The binder covers a patch of the target that is mostly loops, with a short helix and strands at its edges. The patch is rich in acidic and polar side chains, with small residues and cysteines between them. The target is a DUF1540 domain-containing protein from Eubacteriales, and the binder is an antibody Fv made of a VH and a VL chain. All structures and binding outcomes given here were computed by a structure prediction model, not measured.

Target sequence: MTSLQCDVKNCANFRDGCCCRPSIQVEGCTARGCDQTYCSSFQEKDGAFSNSCSCSVPNTALEIRCTAGNCVHQKNNACTASMISVCGSTACRKDETECASFSLN

Starting VH and VL sequences: VH: EVQLVESGGDLVKPGGSLKLSCAASGFTFSDYYMSWVRQTPDKRLEWVATIKQDESSTYYPDSVKGRFTISRDNAKNTLYLQMSSLKSEDSAMYYCARIDSGDRLYLDYWGQGTLVTVSA VL: DIVMTQSPSSLTVTAGEKVTMSCTSSQSLLDFGNGKNRLTWYQQKPGQPPKVLIYWASTRESGVPDRFTGSGSGTDFTLTISSVQAEDLAVYYCQNYQSRRITFGGGTKLELK

Computed backbone of the complex, before any changes:
Amino acid sequence: MTSLQCDVKNCANFRDGCCCRPSIQVEGCTARGCDQTYCSSFQEKDGAFSNSCSCSVPNTALEIRCTAGNCVHQKNNACTASMISVCGSTACRKDETECASFSLN
Amino acid sequence: EVQLVESGGDLVKPGGSLKLSCAASGFTFSDYYMSWVRQTPDKRLEWVATIKQDESSTYYPDSVKGRFTISRDNAKNTLYLQMSSLKSEDSAMYYCARIDSGDRLYLDYWGQGTLVTVSA
Amino acid sequence: DIVMTQSPSSLTVTAGEKVTMSCTSSQSLLDFGNGKNRLTWYQQKPGQPPKVLIYWASTRESGVPDRFTGSGSGTDFTLTISSVQAEDLAVYYCQNYQSRRITFGGGTKLELK
């Protein structure tokens, strides 16, 4: 379980810096920098999508699945960091998001 | 030795179009994200476009989105910028630049630039 | 978008003097997961393209003299030249690269008397 800060305001799963999903997927199997990663669980807000979490505490812990094998935090397709940030405050597409906490091994 | 050589800068009228090229050598071009950055006459730097290794994603600021198109030909080691609907504020030195392949998040090599002037 | 603001816009100094210049960002550039600030300093000498001096706010690029020091964290960053040399005549830019978007400060022009 990893604490997540997320600023991707256009994601349907975003609420007040948190993610409403129990888990997310970060892609970047050949990534050597954070700009080569993205959150594949990103879902662009649609006016009809209203299912969102209630984040009563800051930074809900969740499962972070990750293919970024060059990251020091990745082991067995999962993130082992205690906390990470996902960034993309103006993102309209998943490839405009990134794991900002990526650290090259 | 990494080299980036831009070409195609010219004097054009407002509303016109221009295609810039950047010839790359001294590195494996297809391994790198590439960018165009312009420098206006007042010396401000402004990012104008980025393209992934395989052209699957392109990124633009709002100031040029819809008017400019970045592309690349990895077989020719060449980066392109197609500019259309040019305005006087697009007058600048246009640099081709390579994004560091690691986690340093900077433009590690820049070309010499090519000058674009938009005036009546 | 993250706004990068540099001050002063220009400086005139005598060789050997200490120079400081600042860069502020509209949002924190510090990532808590890796502890690094995503702030780069560039030097652009007359007639040349920009060249990287410092990355991660404080780490010198290879070949950069140790008179160049980057400092600061979060939203406030400083570039210091401890003893200005004649070859340091340039414009200095700060830059952030986040979420595929690149933003530069307005630059600080360094001139020598």

Residues are numbered sequentially along each chain shown. An edit written VL S99->D replaces serine 99 of the VL with aspartate. The reference is the best design so far, and each variant is built from it and compared with it.

In the starting pose, target residues D35, D95, E96 and E98 form an acidic region. VL R100 and VL R38 bring positive charge to it, while VH Y59 and VL Y97 bring aromatic rings with hydroxyls. VL S99 sits by target G88 and E98, and the CDR-H3 loop lies near target R32 and C34.

## Variant 1: VL S99->D

Problem: What happens when the small serine at CDR-L3 position 99 becomes an acid?

Solution: The variant ranks far lower, so the reference stays. In the reference, the S99 side chain hydrogen-bonds the backbone of target G88, and its own backbone bonds E98. With D99 the model finds no pose it trusts, so no new contacts can be read. A likely reason is repulsion between the added negative charge and nearby E98.

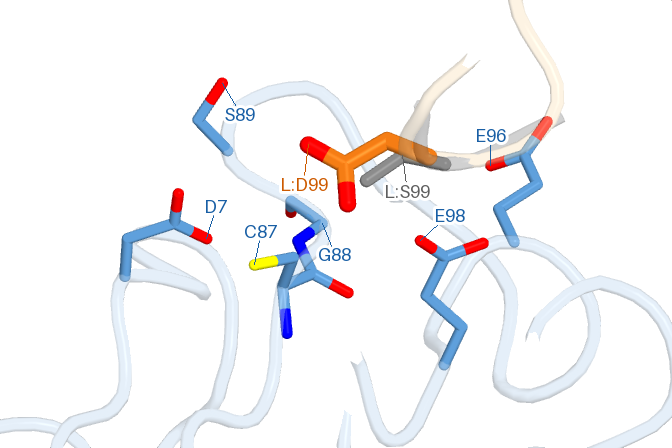
Close-up of VL S99->D laid onto the earlier design's pose, with the old side chain gray, the new one orange and target residues including G88, S89, E96 and E98 blue. Each close-up shows one of several predicted models, with close polar atoms joined by dashes; the discussion ignores those that don't recur across predictions.

## Variant 2: VH S101->H/VH D103->V/VH L105->P/VL S99->D

Problem: How does the same VL edit fare alongside three changes in CDR-H3?

Solution: This variant is expected to be a much weaker binder, and the reference is kept. Before the edits, VH D103 pairs backbone to backbone with target R32 and also contacts L104, VH L105 rests against C34, and VH S101 only grazes R32 and Q36. No reliable pose replaces these contacts. VL S99->D did badly alone, so the variant says little about the VH edits.

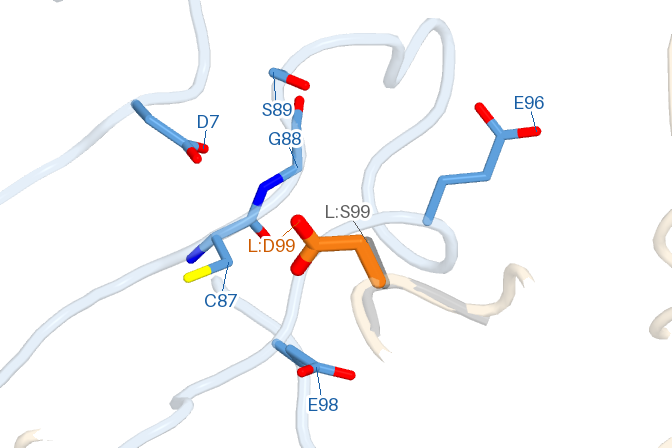
Close-up of VL S99->D laid onto the earlier design's pose, with target residues including G88, S89, E96 and E98.

## Variant 3: VH Y33->F/VH G102->D/VH L105->V/VL D31->E

Problem: Can the interface take four mostly conservative edits, spread over CDR-H1, CDR-H3 and CDR-L1?

Solution: It is computed to be strongly unfavorable, and the reference does not change. The Y33 hydroxyl bonds the backbone of target D35, a bond phenylalanine cannot make. VL D31 bonds S101 and touches A100, while VH L105 lies against C34. The variant's pose is not dependable, and the edits cannot be separated. Losing the Y33 hydroxyl is one plausible contributor.

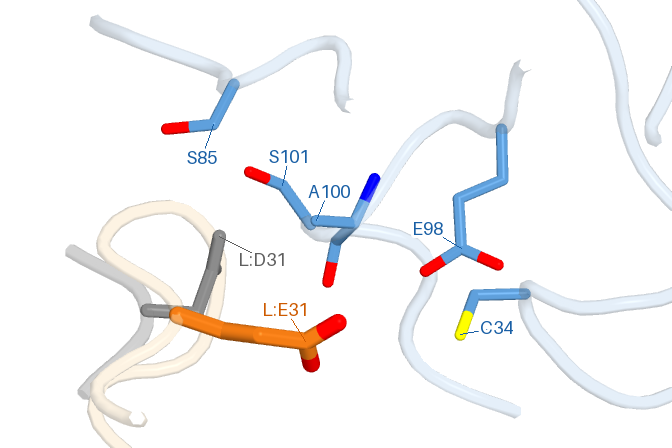
Close-up of VL D31->E laid onto the earlier design's pose, with target residues including S85, E98, A100 and S101.

## Variant 4: VH Q53->N/VL R100->K

Problem: What if a CDR-H2 glutamine is shortened while a CDR-L3 arginine becomes lysine, keeping its positive charge?

Solution: The variant ranks higher and becomes the new reference. K100 still packs against target D35 and E96 and still bonds the backbones of T37, D95 and T97, but it drops the bond to the D35 backbone. VH Q53 touched Q36 only lightly, and N53 has no steady contact. VH Y33 also loses its contacts with D35. The contacts therefore do not explain the gain, and neither edit can claim it.

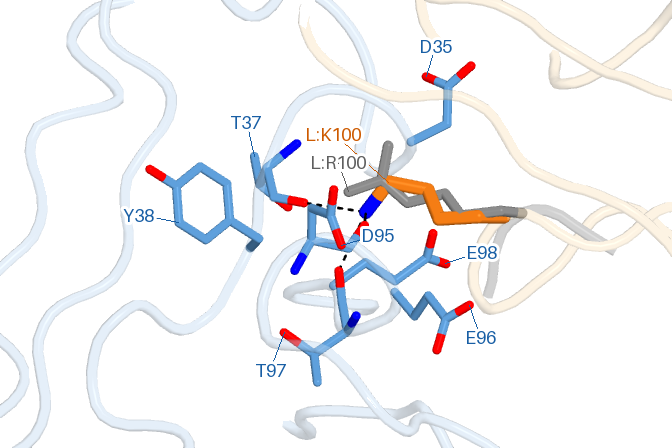
Close-up of VL R100->K, with target residues including D35, T37, D95, E96 and T97.

## Variant 5: VL Y97->V

Problem: Does CDR-L3 position 97 need its tyrosine, or will a smaller nonpolar side chain do?

Solution: Valine is expected to make a far weaker binder, so the reference holds. Y97 both packs against target D35 and hydrogen-bonds it. V97 has no polar group with which to replace that bond, which probably matters beside an acid. The model gives no trustworthy pose for the variant.

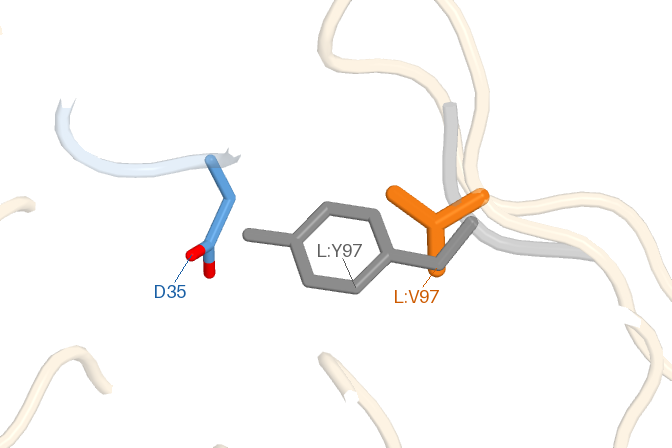
Close-up of VL Y97->V laid onto the earlier design's pose, with target residue D35.

## Variant 6: VL R38->N

Problem: What follows when a CDR-L1 arginine is traded for neutral asparagine?

Solution: The variant falls far below the reference, which is retained. R38 forms a salt bridge with target E98, bonds the backbone of A100 and packs against that residue. Asparagine is shorter and uncharged, so it cannot rebuild the salt bridge, and this is the likeliest cause. The predicted placement of the variant is too uncertain to read.

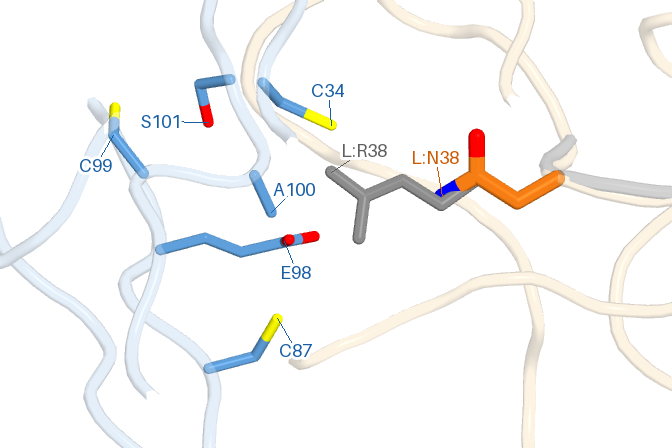
Close-up of VL R38->N laid onto the earlier design's pose, with target residues including E98, A100 and S101.

## Variant 7: VH D31->Y/VH Y33->N/VH S101->N/VL F32->I

Problem: How does the design respond when two CDR-H1 residues, one in CDR-H3 and one in CDR-L1 all change?

Solution: It is computed to be favorable and takes over as the reference. The pose shifts. VH Y31, where D31 had no steady contact, packs against target R32, and its backbone bonds Q36. VH N33 bonds D35 and Q36, where Y33 only packed against Q36. VH N101 now rests against R32, and VL I32 touches Q5 lightly. VH K52 and N53 also reach Q36, while D103 gives up its contacts with R32 and L104. The small polar N33 seems well suited to D35 and Q36, but the four edits share the credit.

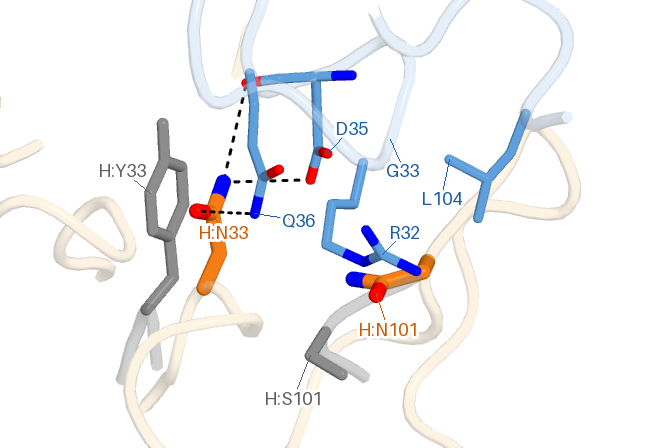
Close-up of VH Y33->N and VH S101->N, with target residues including R32, G33, D35 and Q36.

## Variant 8: VL S99->L

Problem: If VL position 99 becomes greasy rather than charged, what is the result?

Solution: Leucine ranks far lower, and the reference remains in place. S99 now packs against target G88 and T90 and bonds both S89 and T90. L99 keeps only the packing on G88, as its nonpolar side chain cannot form hydrogen bonds. Bonds from VH N33 to the D35 backbone and from VL D31 to S85 disappear too.

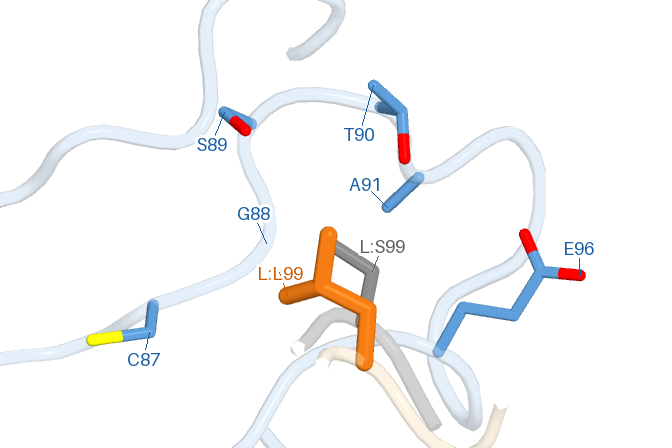
Close-up of VL S99->L, with target residues including G88, S89, T90 and E96.

## Variant 9: VH Y31->Q/VH N101->W/VL Q27->H/VL K100->Y

Problem: What is the combined effect of edits in CDR-H1, CDR-H3, CDR-L1 and CDR-L3, one of which removes a lysine?

Solution: The combination is predicted to bind much more weakly, so it is not carried forward. In the reference, VH Y31 and N101 contact target R32, VL Q27 bonds S89, and VL K100 serves D35, E96 and nearby backbone. No dependable pose shows what replaces them. Losing positive charge beside the acids may contribute, though no single edit can be blamed.

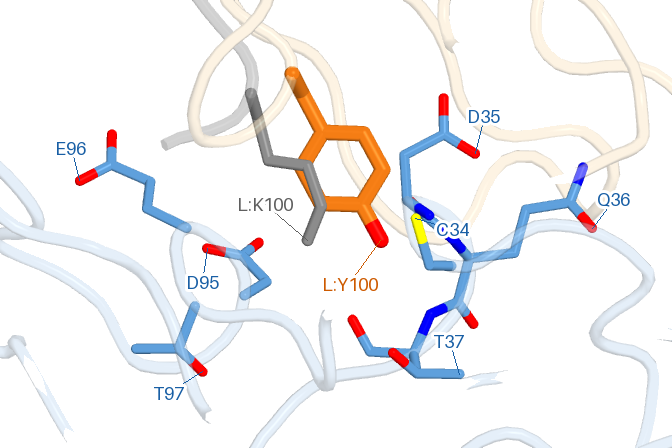
Close-up of VL K100->Y laid onto the earlier design's pose, with target residues including D35, T37, D95, E96 and T97.

## Variant 10: VH Y31->L/VH L105->F

Problem: Do these two exchanges, one losing an aromatic ring and one gaining it, alter the ranking?

Solution: The variant ranks about level with the reference, which is not replaced. L31 keeps both the packing on target R32 and the backbone bond to Q36. F105 moves from C34 and D35 to E98. VH D54 and D103 gain bonds to T30 and the C34 backbone, while N33 loses its bond to the D35 side chain, and N101 and G102 lose R32. These gains and losses may roughly cancel.

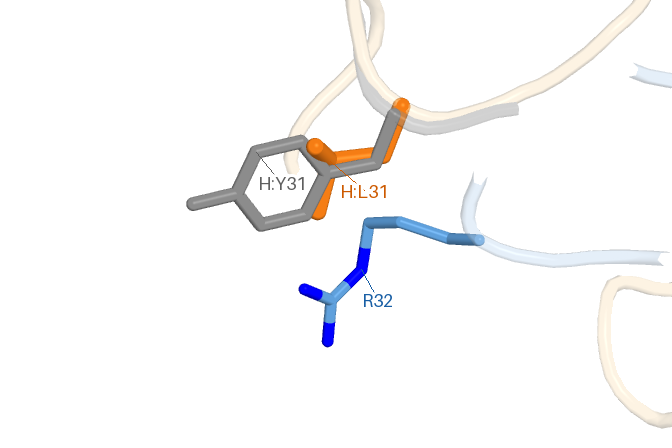
Close-up of VH Y31->L, with target residue R32.

## Variant 11: VH Y31->D/VH N101->S/VL E61->Y/VL K100->Q

Problem: What if VL K100 becomes neutral but polar, with three further edits in VH and CDR-L2?

Solution: The outcome is strongly unfavorable by computation, and the reference survives. VL E61 had no steady contact, whereas VH Y31 and N101 both met target R32. Glutamine lacks the charge that lysine offers to D35 and E96, a possible reason for the drop. With four edits and no credible pose, that remains tentative.

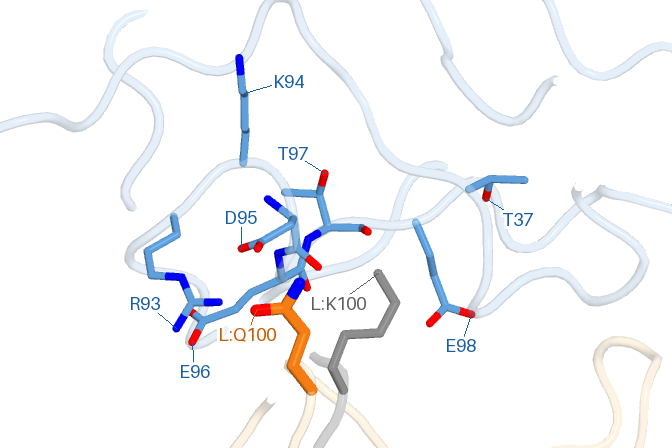
Close-up of VL K100->Q laid onto the earlier design's pose, with target residues including T37, D95, E96 and T97.

## Variant 12: VH N53->T/VH T58->P/VH L105->N/VL Y97->R

Problem: Can arginine stand in for tyrosine at VL position 97 while three VH positions also change?

Solution: This is expected to be a far weaker binder, and the reference is unchanged. R97 does form salt bridges with target D35 and E98, and P58 keeps its backbone bond to R93. However, T53 and N105 make only light contact, and N33 loses its bond to Q36. The new salt bridges would suggest a better result, so the contacts do not fully explain the size of the fall.

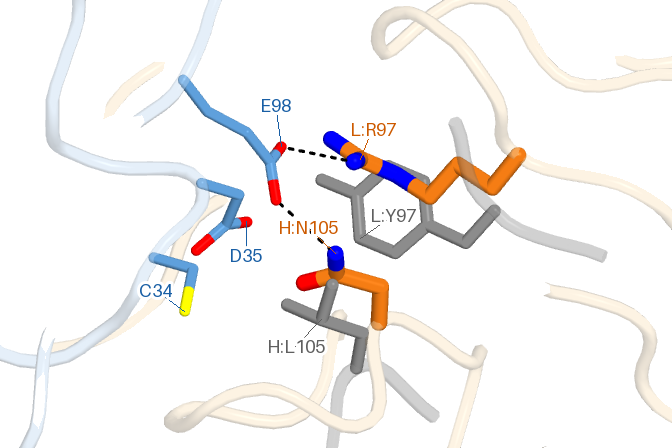
Close-up of VH L105->N and VL Y97->R, with target residues C34, D35 and E98.

## Variant 13: VH Y31->L/VH Y59->L/VL N34->Y/VL Y97->F

Problem: How much do tyrosine hydroxyls matter when three tyrosines are replaced and a fourth is added elsewhere?

Solution: The variant ranks far lower and is dropped. VH Y59 bonds the backbone of target D95 and packs against D95 and E96, and VL Y97 bonds D35. Neither leucine nor phenylalanine can make those side-chain bonds, a probable factor. VL N34 only brushed A100. The pose is unreliable, and the edits are not separated.

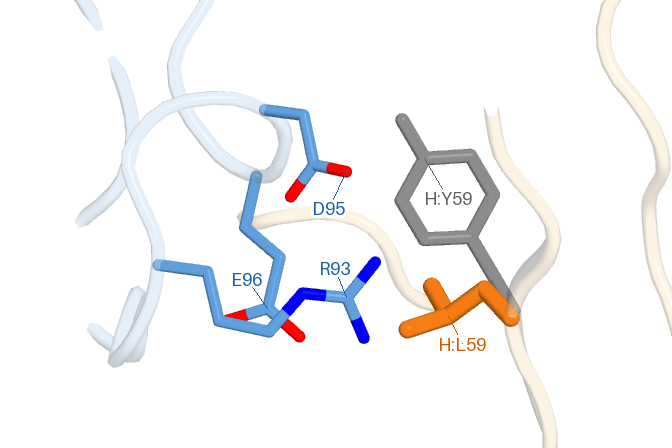
Close-up of VH Y59->L laid onto the earlier design's pose, with target residues R93, D95 and E96.

## Variant 14: VL R101->T

Problem: What does CDR-L3 arginine 101 contribute, judged by swapping it for threonine?

Solution: The single edit is computed to be highly unfavorable, so the reference stands. R101 touches target T90 and E96 only lightly, and T101 has no steady contact at all. So small a loss does not account for so large a drop, and the cause stays open.

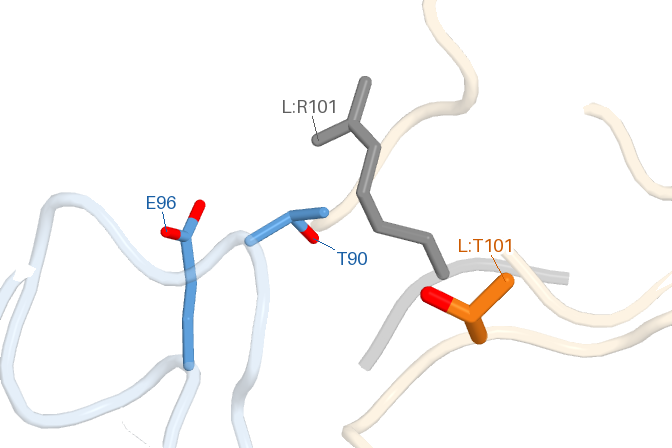
Close-up of VL R101->T, with target residues T90 and E96.

## Variant 15: VH N33->K/VH Y59->K/VH D103->W/VL S99->K

Problem: Would three new lysines and a tryptophan suit this acidic surface?

Solution: They are predicted to weaken binding greatly, and the reference is retained. N33 had bonded target D35 and Q36, Y59 had held D95 and E96, and S99 had bonded S89 and T90. D103 made only slight contact. No convincing pose emerges. Bulk in place of small N33 and S99 may be part of the trouble, but the edits came together.

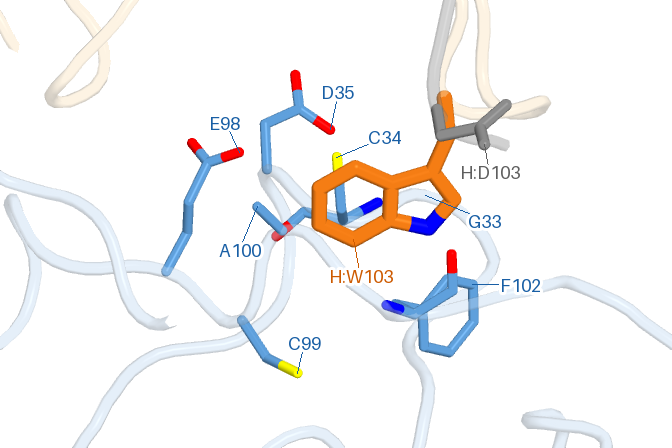
Close-up of VH D103->W laid onto the earlier design's pose, with target residues including G33, C34, D35 and E98.

## Variant 16: VH L105->Y

Problem: What does tyrosine do at CDR-H3 position 105 when nothing else is edited?

Solution: The variant is expected to be a stronger binder and becomes the reference. L105 lay against target C34 and D35, whereas Y105 packs against E98 and hydrogen-bonds it. VH D54 gains a bond to T30, and D103 one to the C34 backbone, at the cost of N33's bond to the D35 side chain and the R32 contacts of N101 and G102. Much the same rearrangement accompanied F105, so the hydroxyl's bond to E98 is a reasonable explanation for the gain.

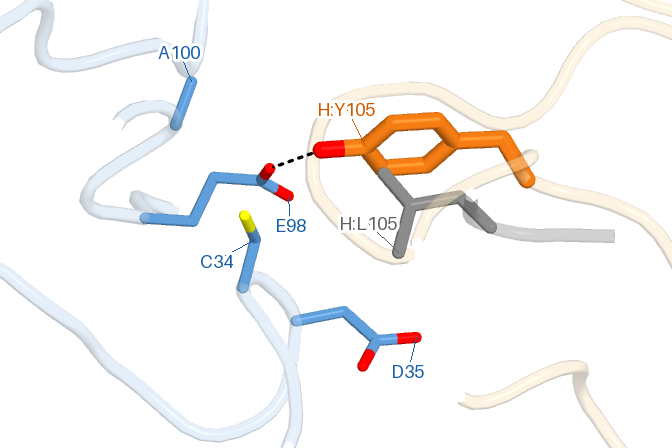
Close-up of VH L105->Y, with target residues C34, D35, E98 and A100.

## The final design

The last reference is the best design overall, and it ranks far above the starting one. It carries VH D31->Y/VH Y33->N/VH Q53->N/VH S101->N/VH L105->Y and VL F32->I/VL R100->K.

Final VH and VL sequences: VH: EVQLVESGGDLVKPGGSLKLSCAASGFTFSYYNMSWVRQTPDKRLEWVATIKNDESSTYYPDSVKGRFTISRDNAKNTLYLQMSSLKSEDSAMYYCARIDNGDRYYLDYWGQGTLVTVSA VL: DIVMTQSPSSLTVTAGEKVTMSCTSSQSLLDIGNGKNRLTWYQQKPGQPPKVLIYWASTRESGVPDRFTGSGSGTDFTLTISSVQAEDLAVYYCQNYQSKRITFGGGTKLELK

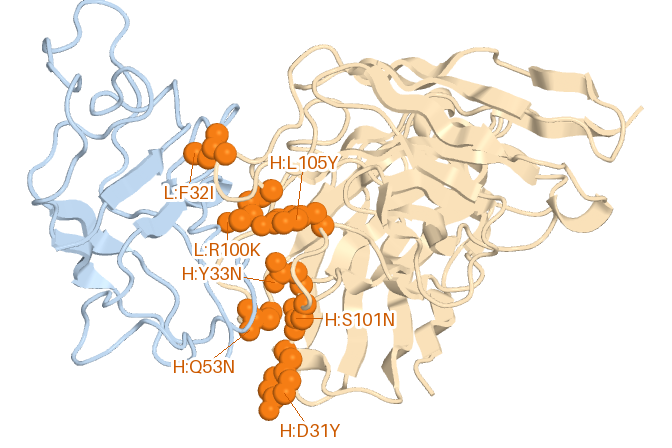
The whole final complex, with the target pale blue, the binder pale orange and the side chains that differ from the start shown as orange spheres.

## What this target wants from a binder

The predictions favor positive charge from the VL facing the target's acids. R38 pairs with E98, and its loss alone is costly. K100 serves D35 and E96, and both variants with a neutral residue there fall far, though always with other edits.

They also favor side chains that combine a ring with a hydroxyl. VL Y97 at D35 does not tolerate valine, and VH Y105 at E98 improves on leucine by itself. VH Y59 at D95 and E96 looks similar, but it was tested only in groups.

VL position 99 calls for a small polar residue: aspartate and leucine each fail alone, and lysine fails in company. VH N33 appears to suit D35 and Q36, with the same caution about grouped edits. VH position 31 can apparently be tyrosine or leucine against R32. VL R101 is best left alone, although its contacts do not show why.

What to avoid, on these predictions, is extra negative charge near E98, nonpolar replacements where a side chain hydrogen-bonds the target, and the assumption that a new salt bridge guarantees a gain. One tension remains in the final design: VH D103 bonds the C34 backbone, yet its negative charge lies close to that of D35.